# Editing a nanobody against an SRPBCC family protein

An aspartate on a loop, set beside phenylalanine side chains and a largely nonpolar helix, distinguished the modelled binding site on the target, an SRPBCC family protein from Pseudomonadota. Nothing was measured in the laboratory: all structures and binding effects were computed predictions.

Target sequence: MALFETAARFDAPAPLVWSYVSWDGMPKLVEGGFFTSADFPAGPEIRPGALRRLSTPDGSFTERLEDYRAADFTYRYRMVDTGPFPLTDYEGIVAVTPAGSGCCLKFGHSATLIGLSAAEWETGWLAIEASVFDFIRRQTGG

Starting nanobody (VHH) sequence: DVQLQESGGGLVQAGGSLRLSCAASGSFDKWYAVGWWRQAPGKEREFVARILRPDSIELADSVKGRFTISIDSAENTLALQMNRLKPEDTAVYYCFAAGFIIYWGQGTQVTVSS

Folding the sequences together gives this model.
């Protein structure tokens, strides 16, 4: 079981940063070029069991919402179709924590890796999430 | 179906230079990270250098000031210029490209003799 977490601080308030990373915020990341498409195969209702399908040039994967706490700006999810990822038992967490007038965004990841060391896996997530943090800063002024 | 192929490795005396190249079937400009890792005998693979999109360059402390990483967009190649080589730089050097998954090359041997 490999564990990896990234975090970044923003000057923007938590609800604004949350709007980019909430379960249904993925269209904003499609507009940012991180995915080629996003859709919700089980419909638009946000509750445990909801599905989110994300497409990239490397393939598509499907995530299932496990726990959603919008008032706390956090949710947990799993991949039910891992697509191109060389892993199993993936769990993810997104959390936005208010801090003064700004906030801290955290992405947490755990998985069993297939043919890939933890250091190699972290390089991929670090690269993607650093770009996402930069995009959100540009969109929110900080 | 992404294929990465390194070239330019070989034997060189300490203080010398080598330039490694990596050719890809996809575009280096479109991946979130591209770069080089190396593996010395009996050791784990270690980070050498990477370019993070859009243009942030990171180098391992042990190679700063000696190695330079760049993309030649016209030739679609990733390069590692290695100067003032030391015996400690002896390793198999691997090209990598990271989208949502990571692609690795086959590796090219660099041997630095004292």
């Amino acid at each position: 079981m490999a564990l990896f977490e990234t975090a970044a601080r923003f000057d923007a308030p938590a609800p604004l940063v949350w709007s980019y990373v909430s379960w249904d915020g993925m269209p904003k990341l499609v507009e940012g070029g991180f995915f080629t498409s996003a859709d919700f195969p089980a419909g638009p209702e946000i509750r445990p069991g909801a599905l989110r399908r994300l497409s990239t040039p490397d393939g598509s994967f499907t995530e299932r919402l496990e726990d959603y706490r919008a008032a706390d700006f956090t949710y947990r999810y799993r991949m039910v179709d891992t697509g191109p990822f060389p892993l199993t038992d993936y769990e993810g967490i997104v959390a936005v924590t208010p801090a003064g007038s700004g906030c801290c965004l955290k992405f947490g990841h755990s998985a069993t890796l297939i043919g890939l060391s933890a250091a190699e896996w972290e390089t991929g997530w670090l690269a993607i999430e650093a770009s996402v943090f930069d995009f959100i800063r540009r969109q929110t002024g900080g | 179906d992404v294929q990465l192929q390194e070239s330019g490795g070989g034997l060189v005396q300490a203080g010398g230079s080598l330039r490694l190249s990596c050719a890809a079937s996809g575009s280096f400009d479109k991946w979130y990270a591209v770069g080089w890792w190396r593996q010395a005998p009996g050791k784990e693979r270690e980070f050498v250098a990477r370019i993070l999109r859009p243009d942030s360059i990171e180098l391992a402390d042990s190679v700063k000031g000696r190695f330079t990483i760049s993309i030649d967009s016209a030739e679609n190649t990733l390069a590692l210029q290695m100067n003032r080589l030391k015996p400690e730089d002896t390793a198999v050097y691997y090209c990598f490209a990271a989208g949502f998954i990571i692609y690795w090359g086959q590796g090219t041997q660099v041997t630095v003799s004292s």

Residues are numbered sequentially along each chain, without an antibody numbering scheme. Every edit was made to the nanobody, and each design was compared with the template, meaning the best design up to that point.

## CDR3 and the target's aspartate loop

The first design changed Tyr103 to Thr in CDR3, where the tyrosine had formed a hydrogen bond with target Asp58. The edit was predicted to be deleterious. No reliable binding arrangement emerged, possibly because threonine was too short to bring its hydroxyl to the aspartate.

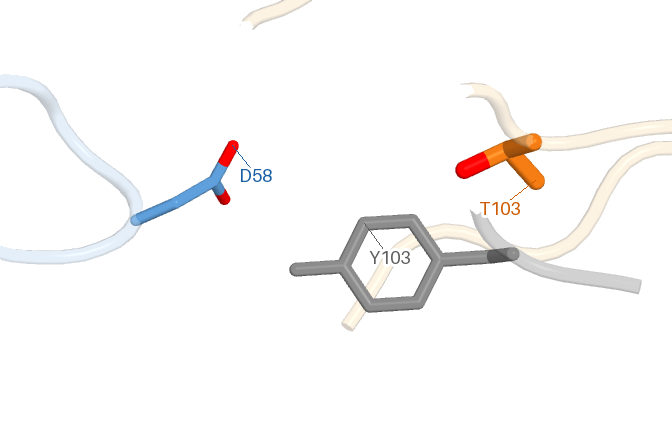
Tyr103 to Thr, with the old side chain in gray, the new one in orange and target Asp58 in blue. Throughout, dashed lines are the polar contacts of just the one model drawn; the description keeps to bonds found in a majority of the models.

The next design changed Tyr103 to Ser, replacing the same partner of target Asp58. Computed binding went down, and the nanobody's placement was again uncertain. Together, these edits suggested that a hydroxyl alone was insufficient without the reach or bulk of the aromatic ring.

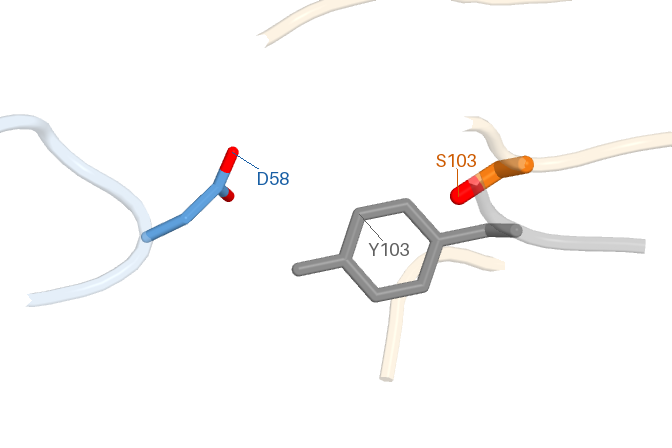
Tyr103 to Ser, shown with target Asp58.

Another design combined Arg50 to Tyr, Leu52 to Pro, Ile101 to Leu and Tyr103 to Pro. In CDR2, Arg50 had grazed target Thr123 and Leu126, and Leu52 had rested on target Ala127. In CDR3, Ile101 had met target Pro84 and Phe85, while Tyr103 bonded to target Asp58. The design underperformed in silico and gave no dependable complex. The prolines may have distorted the loops, and the tyrosine was gone, but no single cause could be assigned.

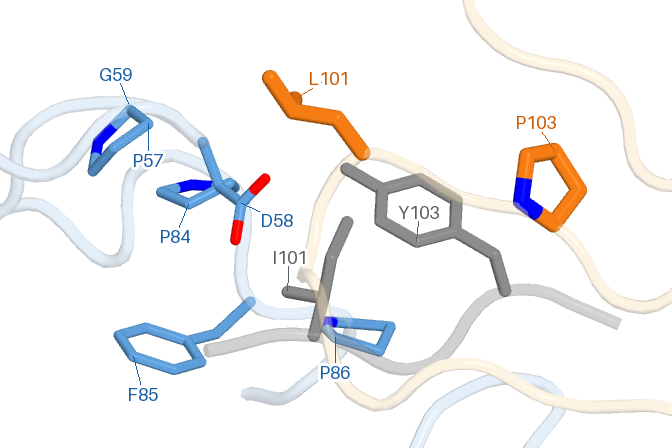
Ile101 to Leu and Tyr103 to Pro, overlaid on the template's pose near target Asp58, Pro84 and Phe85.

## The CDRs along the target helix

The starting sequence next received Tyr32 to Asn, Ala33 to Met, Arg53 to Ile and Ile102 to Val. Tyr32, in CDR1, had lain against target Phe34, Ala127, Ile128 and Ser131, and Ile102 against target Glu120 and Gly124. Ala33 and Arg53 had only brushed target Ala127 and Ser131, respectively. This design was predicted to bind better and became the template.

Asn32 hydrogen-bonded to target Ser131 while staying against Ala127 and Ile128. Met33 covered target Leu126 and Ala127, Val102 met target Glu120 and Thr123, and Ile53 had no lasting contact. Elsewhere, nanobody Leu52 reached target Ala130 and framework Trp104 gained a hydrogen bond to target Glu120, although nanobody Phe100 lost its backbone bond to target Asp58. A closer fit along the helix was a plausible explanation, but the edits' contributions could not be separated here.

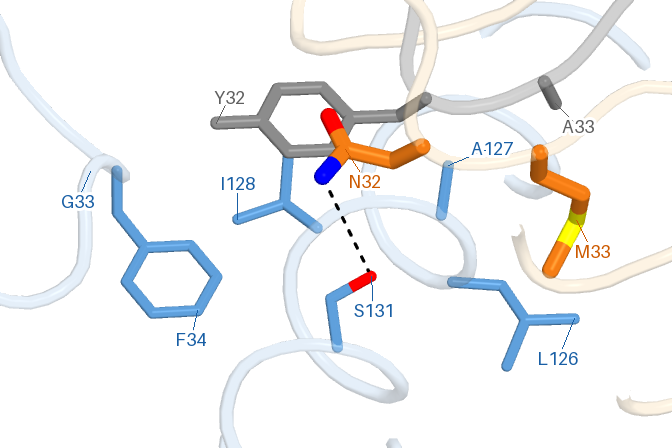
Tyr32 to Asn and Ala33 to Met, with target Phe34, Leu126, Ala127, Ile128 and Ser131.

On this template, Asn32 to Leu was joined by Leu52 to Phe, Ile101 to Leu and Tyr103 to Gln. Asn32 and Tyr103 had hydrogen-bonded to target Ser131 and Asp58, respectively. Leu52 had touched target Ala130 and Ser131, and Ile101 target Asp58, Pro84 and Phe85. Computed binding fell sharply. Phe52 lay against target Leu126 and Ala130, and Leu101 against target Asp58 and Phe85, but Leu32 kept only nonpolar contacts and Gln103 found no stable partner. The missing hydrogen bonds probably contributed.

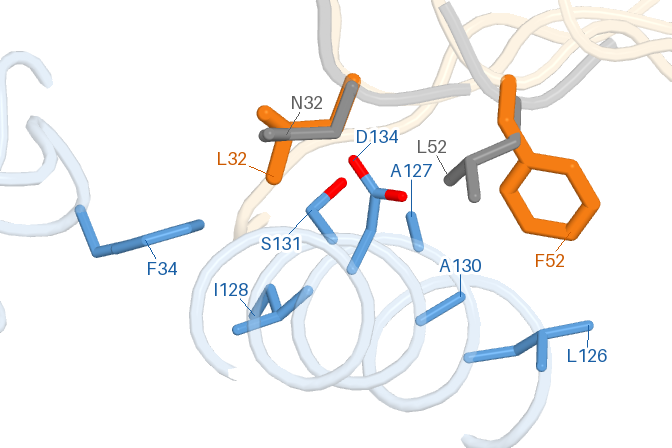
Asn32 to Leu and Leu52 to Phe, with target Leu126, Ala127, Ile128, Ala130 and Ser131.

The following design carried Asn32 to Ala, Leu52 to Val, Phe96 to Asn and Gly99 to Glu. Asn32 and Leu52 had flanked target Ser131, Phe96 had leaned on target Thr123, and Gly99 had skimmed target Gly124, Ala127 and Ile128. It was predicted to bind far worse, and its contacts could not be established. Smaller side chains may have loosened the fit, while glutamate brought charge toward a nonpolar patch.

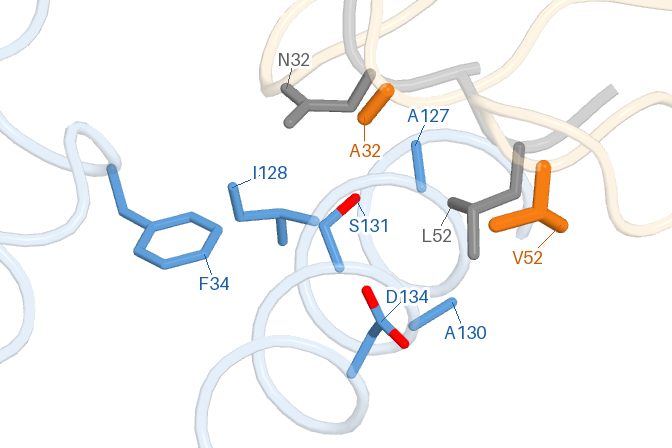
Asn32 to Ala and Leu52 to Val, with target Ala127, Ile128, Ala130 and Ser131.

Met33 to Val, Arg50 to Leu, Gly99 to Trp and Val102 to Arg came next. Met33 and Arg50 had shared target Leu126, Gly99 had lightly touched the helix, and Val102 had contacted target Glu120 and Thr123. The combination was predicted to be strongly deleterious. No convincing complex formed in the model, perhaps because tryptophan and arginine crowded positions close to the helix.

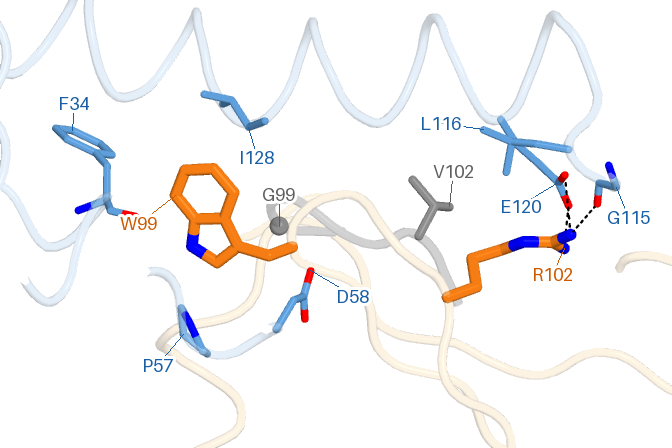
Gly99 to Trp and Val102 to Arg, with target Phe34, Asp58, Glu120 and Ile128.

## Side chains facing target Phe85, Ser131 and Glu120

Ile101 to Leu was then made alone, at a residue touching target Asp58, Pro84 and Phe85. The edit was predicted to be neutral and was not retained. Leucine kept target Asp58 and Phe85 but lost Pro84, suggesting some tolerance for a differently branched side chain of equal size.

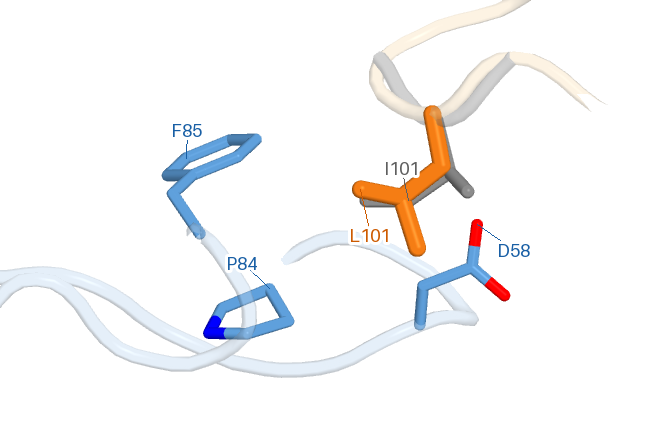
Ile101 to Leu, with target Asp58, Pro84 and Phe85.

Changing Asn32 to Tyr restored the starting residue in place of the hydrogen-bond partner of target Ser131. The design underperformed the template in silico. Tyrosine touched target Phe34, Ala127, Ile128 and Ser131 and bonded to the Phe34 backbone, but no longer to Ser131. Farther away, target Glu120 lost its contact with nanobody Val102 and its hydrogen bond with Trp104. The larger ring may have shifted the nanobody along the helix, so that extra local contact came at a cost elsewhere.

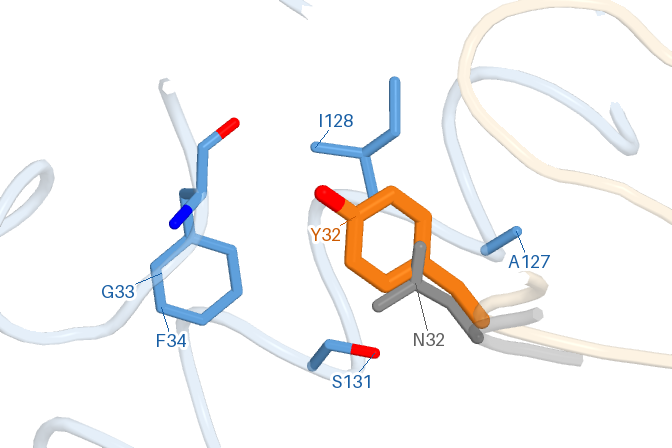
Asn32 to Tyr, with target Phe34, Ala127, Ile128 and Ser131.

The next edit, Val102 to Lys, replaced a compact side chain seated against target Glu120 and Thr123. Computed binding dropped steeply, leaving no trustworthy placement. Although lysine can pair with glutamate, this position probably lay too close to the helix to accommodate a long, charged chain.

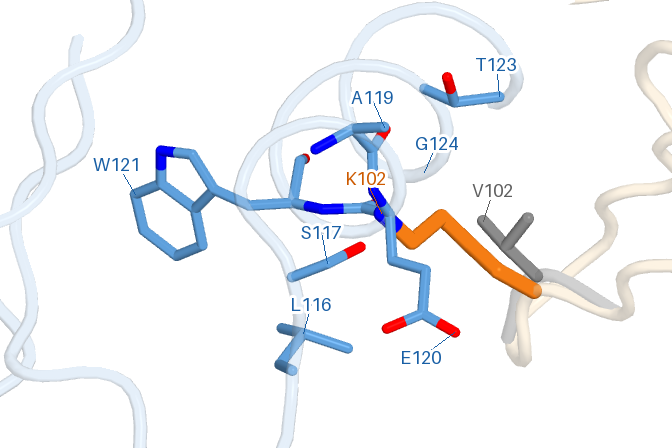
Val102 to Lys, overlaid on the template's pose near target Glu120, Thr123 and Gly124.

## CDR3 between the helix and the loops

One design combined Phe96 to Leu, Gly99 to Pro, Phe100 to Tyr and Val102 to Leu. Phe100 had nestled among target Phe35, Thr56, Phe61, Phe85 and Ile128, while the other residues faced the helix. It underperformed by a wide margin in silico, with no well-defined interface. A hydroxyl in a mostly nonpolar pocket, or a loop stiffened by proline, could have been responsible.

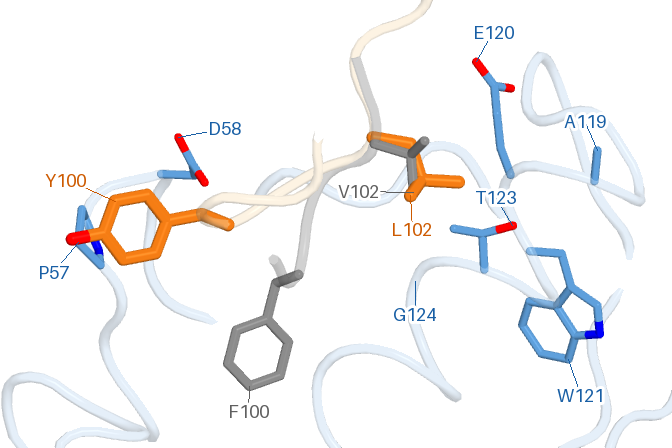
Phe100 to Tyr and Val102 to Leu, overlaid on the template's pose near target Asp58, Glu120 and Thr123.

A related design changed Phe96 to Leu, Gly99 to Ser, Phe100 to Tyr and Val102 to Arg, altering the same pocket and helix contacts. It too was predicted to bind far worse and could not be placed reliably. Proline was therefore not required for such a loss. Arginine at 102 echoed the earlier lysine, although the other edits remained possible causes.

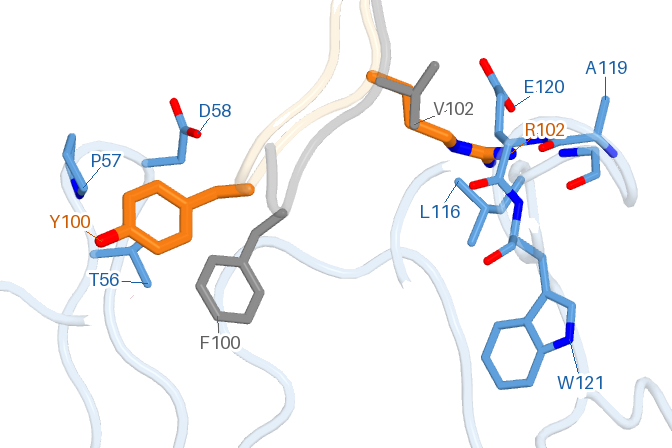
Phe100 to Tyr and Val102 to Arg, overlaid on the template's pose near target Phe34, Thr56, Asp58 and Glu120.

Asn32 to Glu, Gly99 to Tyr, Phe100 to Thr and Tyr103 to Asn were then made together. They replaced the partners of target Ser131 and Asp58, the glycine beside the helix and the ring against target Phe85. Computed binding went far down. The geometry was unresolved, plausibly because the pocket-filling ring and the polar contacts were disturbed at once.

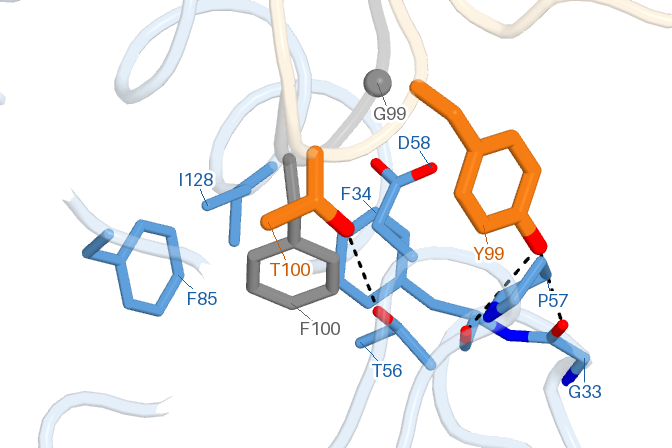
Phe100 to Thr and Gly99 to Tyr, with target Phe34, Thr56, Asp58, Phe85 and Ile128.

Gly99 to Asn, on its own, added a side chain where glycine had made glancing contact with target Gly124, Ala127 and Ile128. The edit was predicted to be beneficial and entered the template. Asn99 formed a main-chain hydrogen bond with the backbone of target Ile128, and nanobody Phe100 exchanged target Phe35 and Thr56 for Gly124. Because the new bond involved no side chain, the benefit may have reflected a change in loop shape.

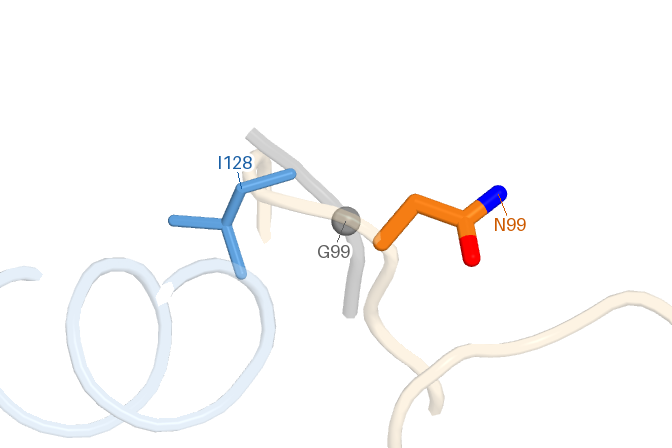
Gly99 to Asn, shown with target Ile128.

Ile101 to Leu was repeated on the updated template, where isoleucine touched target Asp58 and Phe85. Computed binding was essentially unchanged, and isoleucine stayed. Leucine kept those contacts and added a backbone hydrogen bond to target Asp58, which apparently brought no net advantage.

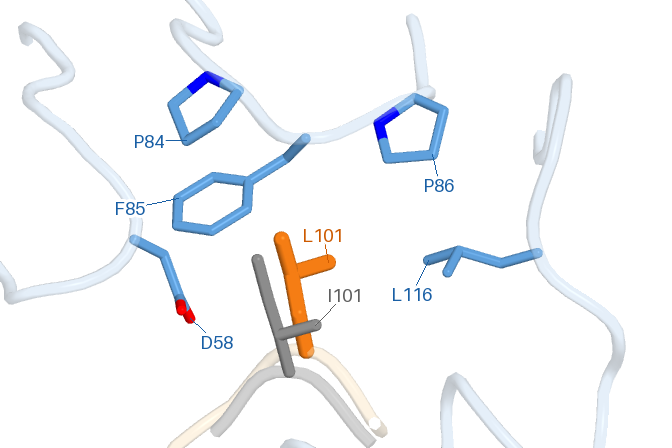
Ile101 to Leu, with target Asp58, Pro84, Phe85, Pro86 and Leu116.

The following design changed Asn99 to Met, at the residue bonded to the backbone of target Ile128. It was predicted to bind worse. Methionine preserved that bond, so the contacts did not explain the difference, and the bond alone could not account for the preference for asparagine.

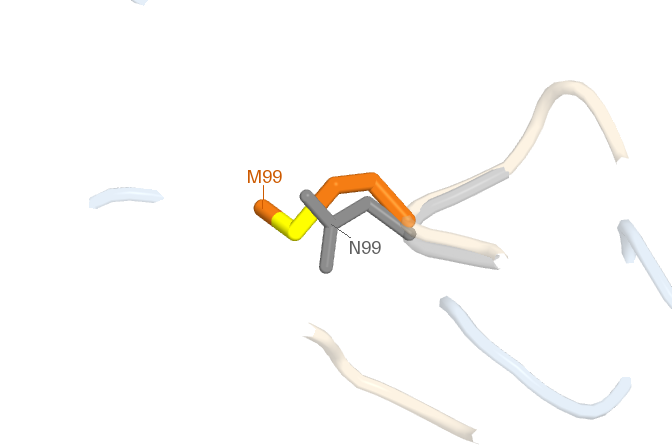
Asn99 to Met, with no target residue near enough to be drawn.

## The helix face around target Leu126 and Thr123

Leu52 to Phe enlarged a CDR2 side chain that had rested on target Ala130. The design outperformed the template in silico and replaced it. Phenylalanine spanned target Leu126 and Ala130, while nanobody Arg50 lost its contact with that leucine. The ring probably suited this nonpolar patch better. The same edit had appeared in an earlier combination with far worse predicted binding, showing that a group's outcome need not apply to each member.

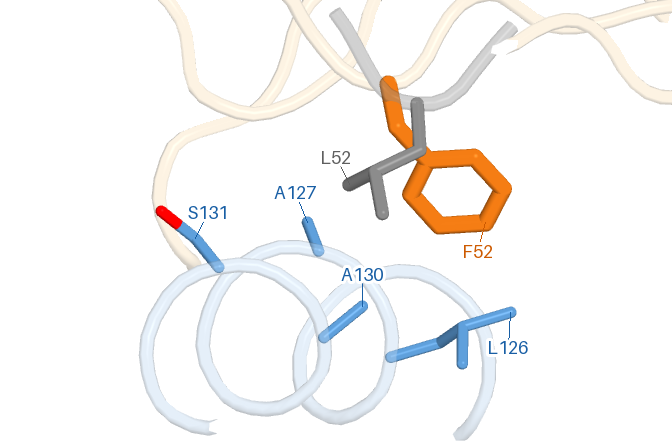
Leu52 to Phe, with target Leu126, Ala127, Ala130 and Ser131.

Phe96 to Leu altered the residue lying against target Thr123. Computed binding went down, and phenylalanine was kept. Leucine scarcely reached the threonine, and although nanobody Met33 gained contact there, this seemingly did not make up for the missing ring.

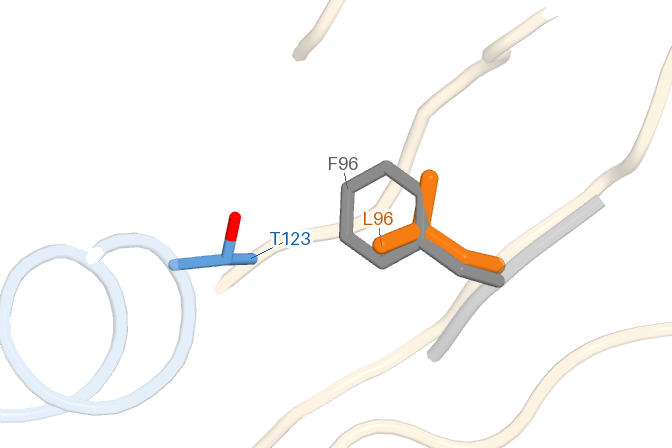
Phe96 to Leu, shown with target Thr123.

## The interface as a whole

The best design carried Tyr32 to Asn, Ala33 to Met, Leu52 to Phe, Arg53 to Ile, Gly99 to Asn and Ile102 to Val. It was predicted to bind far better than the starting nanobody, and its interface was modelled with confidence.

Final sequence: DVQLQESGGGLVQAGGSLRLSCAASGSFDKWNMVGWWRQAPGKEREFVARIFIPDSIELADSVKGRFTISIDSAENTLALQMNRLKPEDTAVYYCFAANFIVYWGQGTQVTVSS

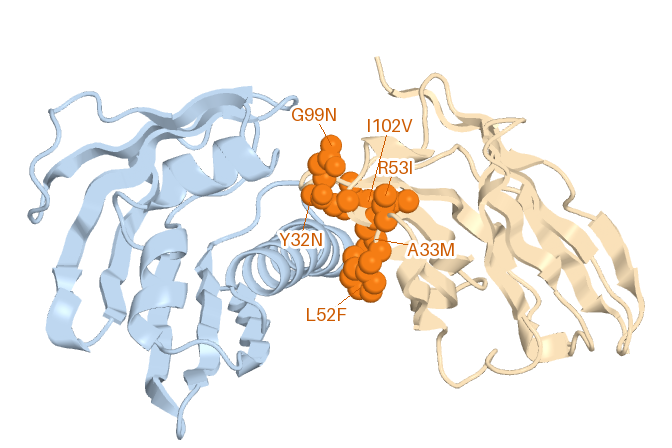
The final complex, with the target in pale blue, the nanobody in pale orange and side chains that differ from the start as orange spheres.

The predictions favored a binder that covered the target helix with nonpolar side chains. Phenylalanine was preferred to leucine at nanobody position 52, over target Leu126 and Ala130, and at 96, over target Thr123. Met33 lay on target Leu126 and Ala127, and compact Val102 on target Glu120 and Thr123, although neither residue's introduction was tested alone. Phe100 sat among target Phe85, Gly124, Trp125 and Ile128, and was replaced only in combinations, all with far worse computed binding. Either isoleucine or leucine served at 101, beside target Phe85. In the unedited framework, Trp37 touched target Ala119 and Trp104 hydrogen-bonded to target Glu120.

Among polar residues, the predictions favored tyrosine at nanobody position 103 to reach target Asp58, and asparagine at both 32 and 99. Asn32 remained against target Ala127 and Ser131, but neither asparagine's earlier hydrogen bond featured in the final interface, so modest size or loop shape may have mattered more. The predictions argued against shortening Tyr103 or Phe96, against tyrosine at 32 or methionine at 99, and especially against a long, positively charged side chain at 102, despite the target glutamate beside it.